The target is an ACB domain-containing protein from Trypanosomatidae.

Target sequence: MMSKEENHVPSDEFEHYEKFIGDKKTRPNMSLQQKIEIYGLWCVAVRGKCTQPKPSRLRPIVYGKWLAWKKYEHLDKDKARKMFVEHAKKILGKSKL

Starting minibinder: MSIDEITADVVQEMRDHADWYDDEADARRDGRVLIRIFLREGGYKEITDELVERILERVMAAL

Structure prediction before any mutation:
Amino acid sequence: MMSKEENHVPSDEFEHYEKFIGDKKTRPNMSLQQKIEIYGLWCVAVRGKCTQPKPSRLRPIVYGKWLAWKKYEHLDKDKARKMFVEHAKKILGKSKL
Amino acid sequence: MSIDEITADVVQEMRDHADWYDDEADARRDGRVLIRIFLREGGYKEITDELVERILERVMAAL
């Protein structure tokens, strides 16, 4: 068993950053790449494994979103929640090394 | 693909994700990325900053 309680993120912390990142008034400036990456982590954190078929490459944002979800689909939800929070904090400049 | 077609496709992709942009500067930044992607997929091998900025101005005017 590799999974441990240290991967658990309290529900209120995840919800805090989920709302913070999702709101134009509070979210940080993010590059397109950062937006796509944090979306992929969010998808696994909320939905789990990617269930969507590969979209057309002619829709680059949709395709990028799917790739990011697919990239992280192996994570369990608790680890994806932790990584989402860590990424959000890093973007906000709150991450500690 | 023609420049006109690329411009229209970029406009549509940005309109479909309008909620992702905080302001005009953010939209311009992402627009430049999307323009380069569409140009590469459209078969353009030499993609200059000048070309990207010309398309971007047309994209922003159409948004």

All the structures and outcomes here are computed, and none is measured in an assay.

## Mutant H17R

The binder's His17, in helix 1, rests against the target's Ile61. The H17R substitution is predicted to reduce affinity sharply relative to the starting design, which remains the parent. The mutant cannot be placed reliably, but a long, positive side chain plausibly suits neither Ile61 nor the basic residues around it.

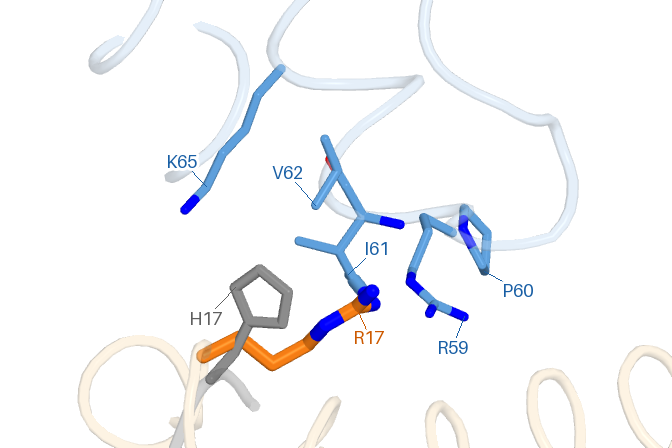
H17R, with the old side chain in gray, the new one in orange, and target residues including Arg59, Ile61 and Lys65 in blue. Only one of the repeated predictions is pictured each time, with dashes for its possible hydrogen bonds; the text counts only contacts that most of the models share.

## Mutant W20Q

The binder's Trp20 contacts target Leu32, Lys35, Ile36, Ile61 and Lys65, and its backbone hydrogen-bonds to Lys35. In the prediction, W20Q seems to hurt binding. No dependable binding mode emerges; presumably the smaller, polar glutamine cannot cover the nonpolar surface that the indole spans.

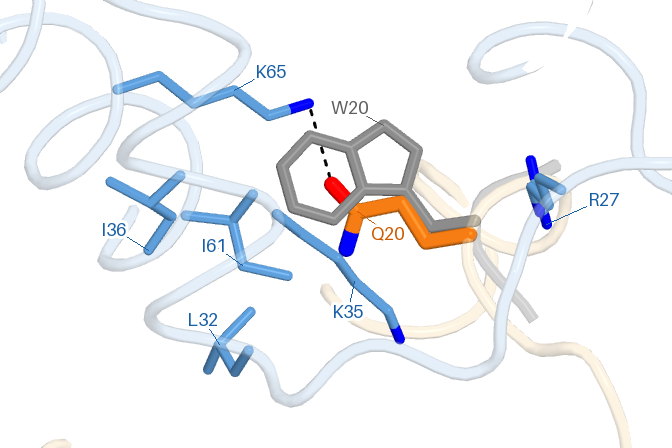
W20Q among target Leu32, Lys35, Ile36, Ile61 and Lys65.

## Mutant W20Y

W20Y puts a different aromatic where Trp20 meets the target's Leu32, Ile36 and Ile61. The computed verdict is detrimental, so tryptophan stays. The geometry is again uncertain, but aromatic character alone appears insufficient, and the indole's size and shape probably matter.

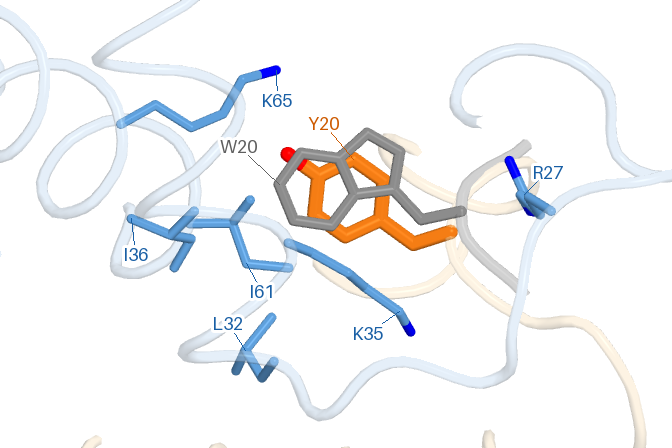
W20Y with target Leu32, Lys35, Ile36, Ile61 and Lys65.

## Mutant D26L

Asp26, in the binder's helix 2, forms a salt bridge with target Lys35. The D26L substitution lowers predicted affinity and is dropped. There is no trustworthy complex to inspect, though leucine cannot pair with a lysine's charge, which is the likely cost.

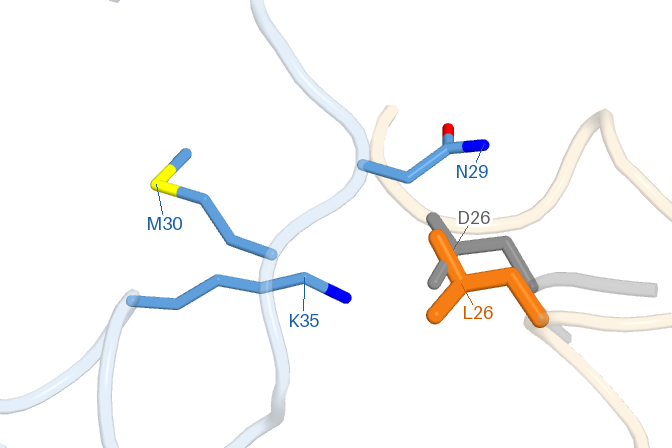
D26L near target Asn29, Met30 and Lys35.

## Mutant F38Y

F38Y adds a hydroxyl to a binder ring that lies against target Pro60. It seems not to matter for predicted binding, and the parent keeps Phe38. Tyrosine retains the Pro60 contact and hydrogen-bonds to the target's Leu58 backbone, while binder Asp30 loses its bond to the target's Leu32 backbone. Gain and loss may simply cancel.

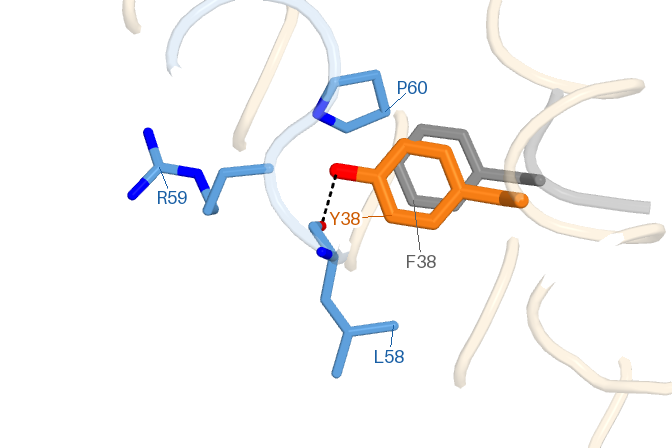
F38Y beside target Leu58, Arg59 and Pro60.

## Mutant E13Y

The binder's Glu13 lies along target Arg59, Pro60 and Ile61, with a salt bridge to Arg59 and a hydrogen bond to the Ile61 backbone. E13Y comes out as strongly detrimental in the modelling, with no well-defined complex. Tyrosine removes the charge and adds bulk, and either could upset this close fit.

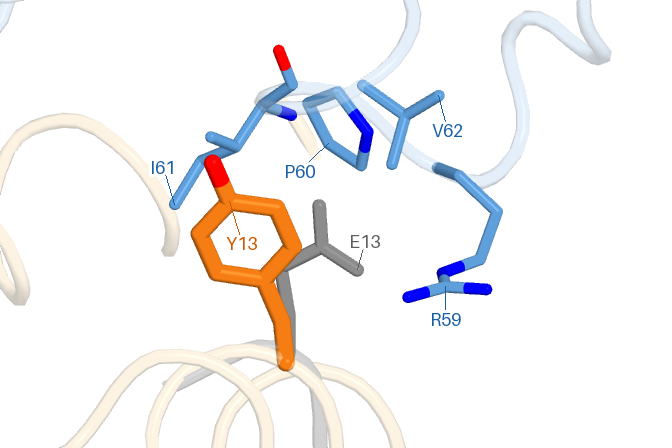
E13Y laid onto the parent's pose, with target Arg59, Pro60, Ile61 and Val62.

## Mutant L34E

From helix 2, the binder's Leu34 touches target Leu32, Pro60 and Ile61. The L34E substitution is expected to weaken affinity greatly. Its contacts cannot be assigned with confidence, but burying a carboxylate among nonpolar side chains is probably costly, even at a site rich in positive charge.

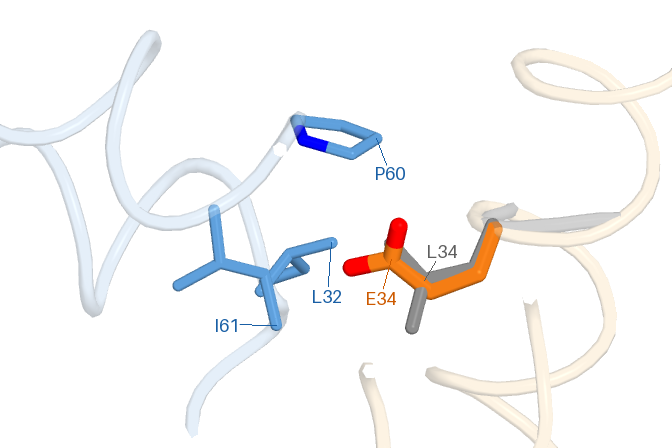
L34E overlaid on the parent's pose, with target Leu32, Pro60 and Ile61.

## Mutant D22N

Asp22, in the loop between the binder's helices, makes a salt bridge with target Arg27. D22N seems to help predicted binding, and this mutant becomes the parent. Asn22 hydrogen-bonds to the target's backbone at Arg27 and Pro28, and to the side chains of Arg27 and Asn29. An amide can donate hydrogen bonds as well as accept them, which likely suits this target loop better than a carboxylate does.

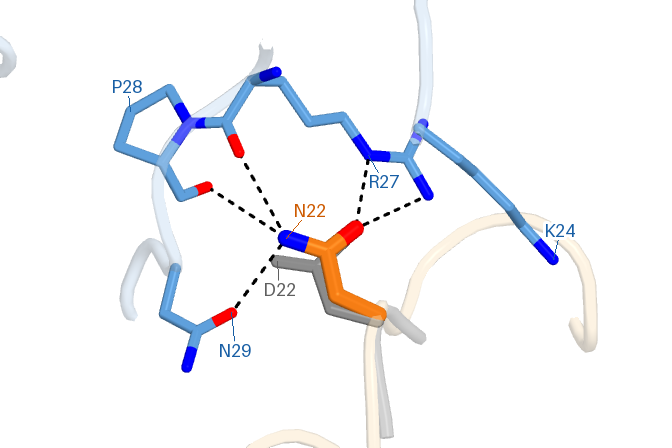
D22N with target Lys24, Arg27, Pro28 and Asn29.

## Mutant D19F

The binder's Asp19, late in helix 1, hydrogen-bonds through its backbone to target Arg27. For D19F, the computed verdict is heavily detrimental. Phe19 keeps that bond, so the contacts don't explain the drop. One possibility is that the acid has a longer-range attraction to the target's basic residues.

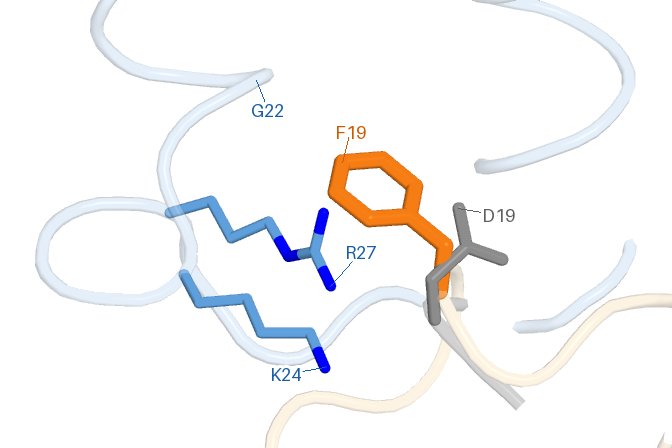
D19F near target Gly22, Lys24 and Arg27.

## Mutant H17K

Here lysine replaces the binder histidine that leans on target Ile61. The H17K substitution cuts predicted affinity severely and leaves the placement unresolved. Since arginine behaves alike, trading a compact ring for a flexible cation looks like the shared problem.

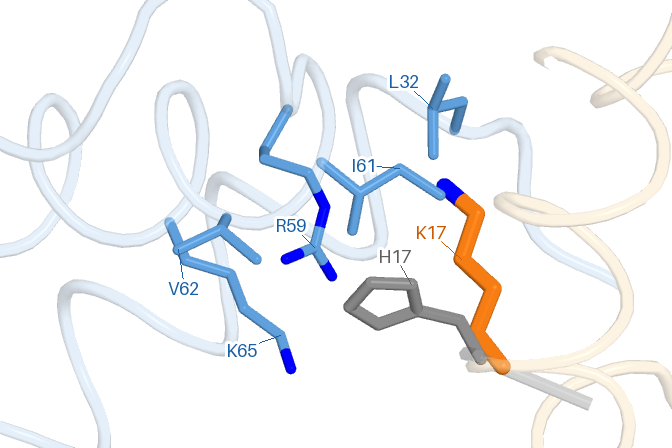
H17K superimposed on the parent's pose, with target residues including Arg59, Ile61 and Lys65.

## Mutant E13R

E13R reverses the charge of the binder residue paired with target Arg59. It appears to hurt modelled binding badly. No convincing arrangement results, and repulsion between the two arginines is a reasonable guess at the cause.

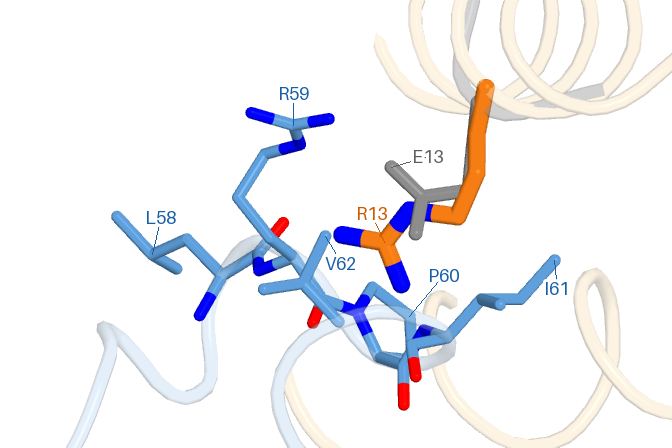
E13R laid onto the parent's pose, alongside target Leu58 through Val62.

## Mutant E13V

E13V puts a small hydrophobic residue where the binder's Glu13 engages target Arg59, Pro60 and Ile61. The prediction is again strongly unfavorable, with no reliable structure. With aromatic, basic and small replacements all faring poorly, the position seems to need glutamate's combination of reach, charge and hydrogen bonding.

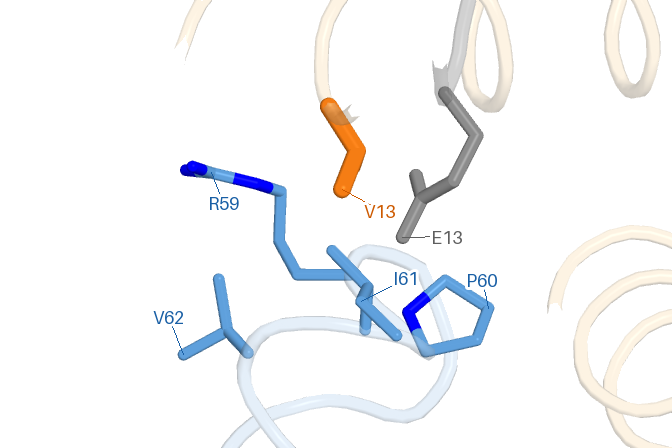
E13V with target Arg59, Pro60, Ile61 and Val62.

## Mutant I37W

Ile37, in the binder's helix 2, contacts target Pro60. The I37W substitution enhances predicted affinity and joins D22N in the parent. Trp37 still covers Pro60, but also reaches target Arg57 and Tyr63 and hydrogen-bonds to the Arg57 backbone. The gain probably comes from the broad indole and its NH donor, neither of which isoleucine offers.

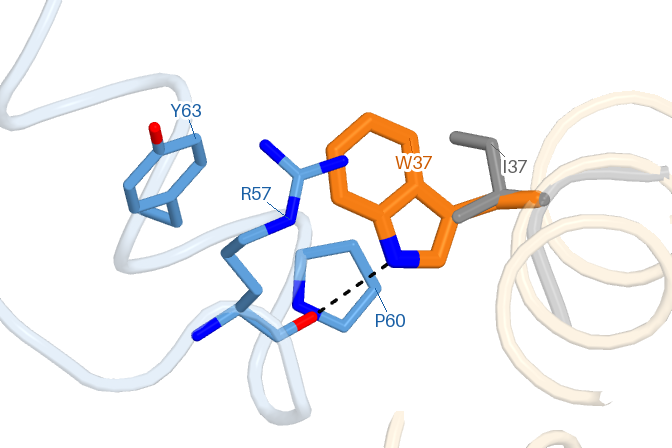
I37W beside target Arg57, Pro60 and Tyr63.

## Mutant D26P

D26P replaces the binder aspartate that pairs with target Lys35. It seems to do major harm to predicted binding. Pro26 only grazes target Asn29. Binder Trp20 loses its hydrogen bond to target Lys35 and its packing against Ile36, and binder Asn22 loses its bond to the target's Arg27 backbone.

A new salt bridge from binder Asp19 to target Arg27 and a hydrogen bond from binder Arg29 to target Asn29 do not compensate. As with leucine, the missing charge is a likely cause, and proline may also distort helix 2.

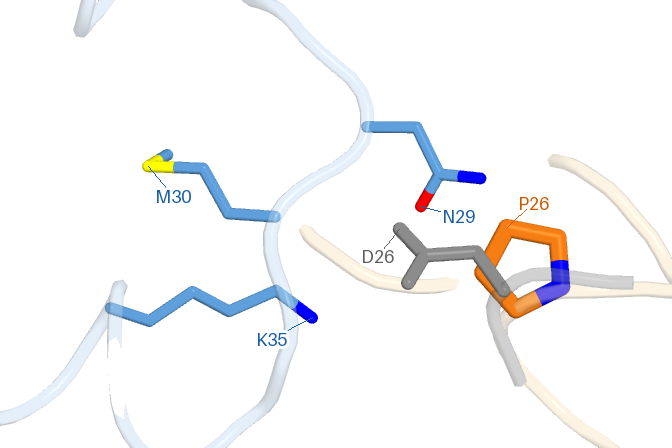
D26P near target Asn29, Met30 and Lys35.

## Mutant D19L

D19L returns to the binder residue whose backbone bonds to target Arg27. The modelled verdict is detrimental, so Asp19 stays. The bond survives here too, leaving no direct explanation, although both hydrophobic replacements point toward a preference for a polar or acidic side chain.

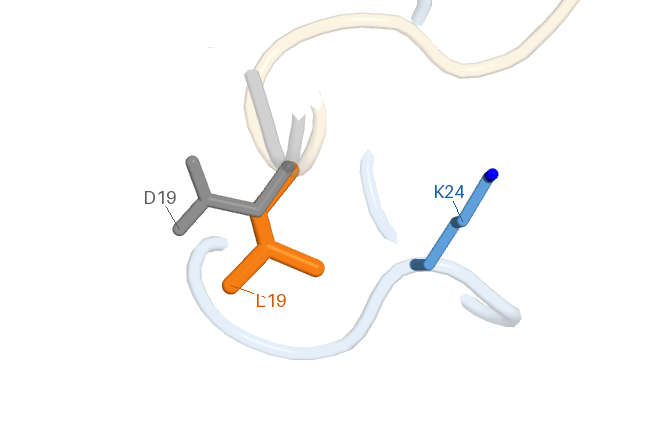
D19L with target Lys24.

## Mutant D16T

The binder's Asp16, in helix 1, forms a salt bridge with target Arg59. The D16T substitution is about neutral for predicted affinity and is not carried forward. Thr16 hydrogen-bonds to the same arginine, which may be an adequate substitute, especially with binder Glu13 still supplying negative charge nearby.

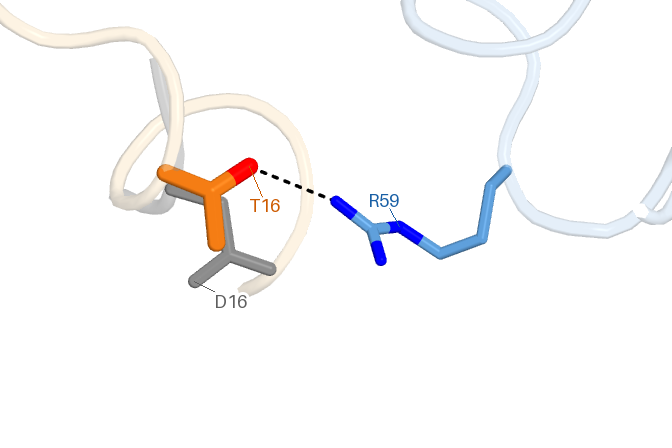
D16T with target Arg59.

## Mutant D30Q

The binder's Asp30, in helix 2, sits against target Leu32 and makes a salt bridge with Lys35. D30Q looks very damaging to computed binding. Gln30 makes only glancing contact with target Met30, Leu32 and Lys35. Binder Asn22 and Arg29 lose their hydrogen bonds to the target's backbone at Arg27 and Met30, respectively.

Binder Arg29 also no longer sits close to the like charge of target Lys35, but any relief is evidently too small. The short carboxylate probably helps seat this whole region.

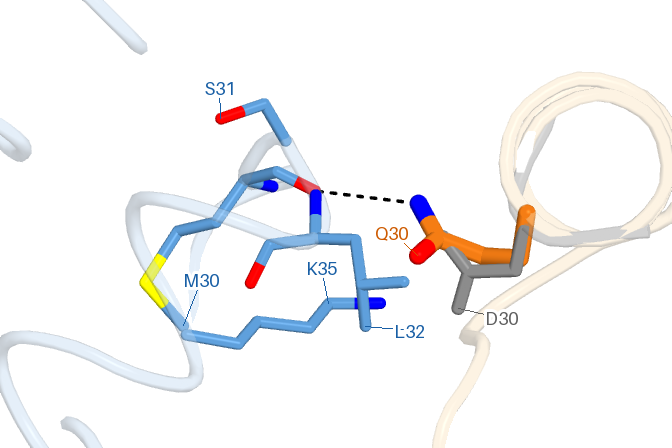
D30Q among target Met30, Ser31, Leu32 and Lys35.

## Mutant D9R

Asp9, in the binder's helix 1, has no consistent contact with the target. The predicted verdict on D9R is beneficial, and it enters the parent alongside D22N/I37W. Arg9 merely brushes target Leu58, so the contacts offer little explanation. An indirect effect on the helix or its positioning is conceivable.

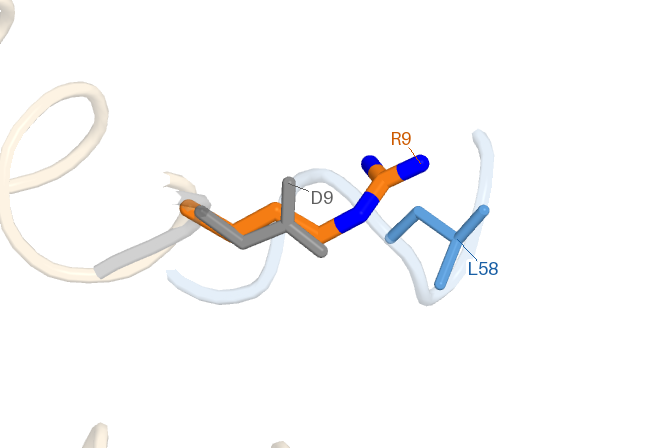
D9R near target Leu58.

## Mutant W37Q

The parent's Trp37 lies against target Arg57, Pro60 and Tyr63 and hydrogen-bonds to the Arg57 backbone. The W37Q substitution reduces predicted affinity steeply, so tryptophan is retained. Gln37 hardly reaches Pro60, binder Phe38 comes away from target Leu58, and binder Glu41 loses its salt bridge with target Arg57. A new hydrogen bond from binder His17 to target Lys65 does not make up for this. The large ring likely both supplies surface and holds its neighbors in place.

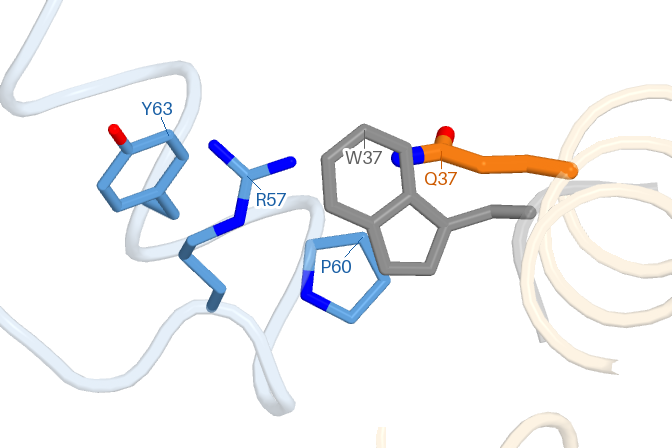
W37Q beside target Arg57, Pro60 and Tyr63.

## The best design and what the target wants

The best design overall is D9R/D22N/I37W, which has a confidently modelled interface and is predicted to bind far better than the start.

Final sequence: MSIDEITARVVQEMRDHADWYNDEADARRDGRVLIRWFLREGGYKEITDELVERILERVMAAL

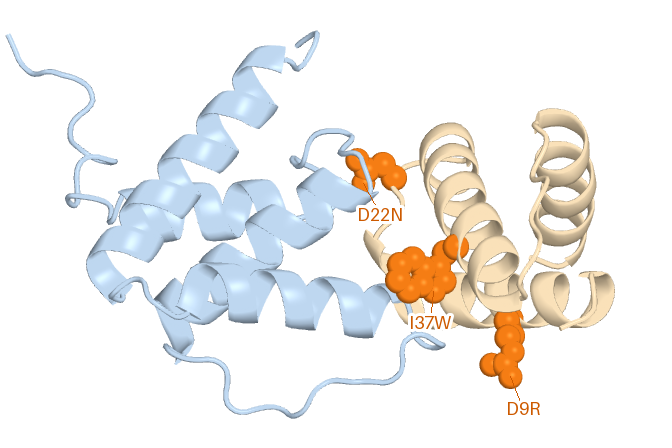
The final complex, with the target in pale blue, the binder in pale orange and the D9R/D22N/I37W side chains as orange spheres.

The predictions favor a nonpolar center over the target's Leu32, Pro60 and Ile61. On the binder, that means tryptophan at 20 and leucine at 34, supported by Val33 and the compact ring of His17. Tryptophan at binder position 37 extends the packing to target Arg57 and Tyr63, while position 38 accepts either phenylalanine or tyrosine.

Around that center, they favor well-placed acids: binder Asp26 and Asp30 facing target Lys35, and binder Glu13 beside target Arg59, although the final model shows Glu13 packing there without its original polar bonds. More negative charge is not always preferred, however. Binder position 22 does better with asparagine, which bonds to the target's loop, and position 16 tolerates threonine. Arginine is favored at 9 and aspartate at 19, both for unclear reasons.

The binder changes that the predictions argue against are positive residues at 13 or 17, hydrophobic replacements at 13, 19 or 26, proline at 26, glutamine at 30, an acid at 34, and smaller side chains in place of either interface tryptophan.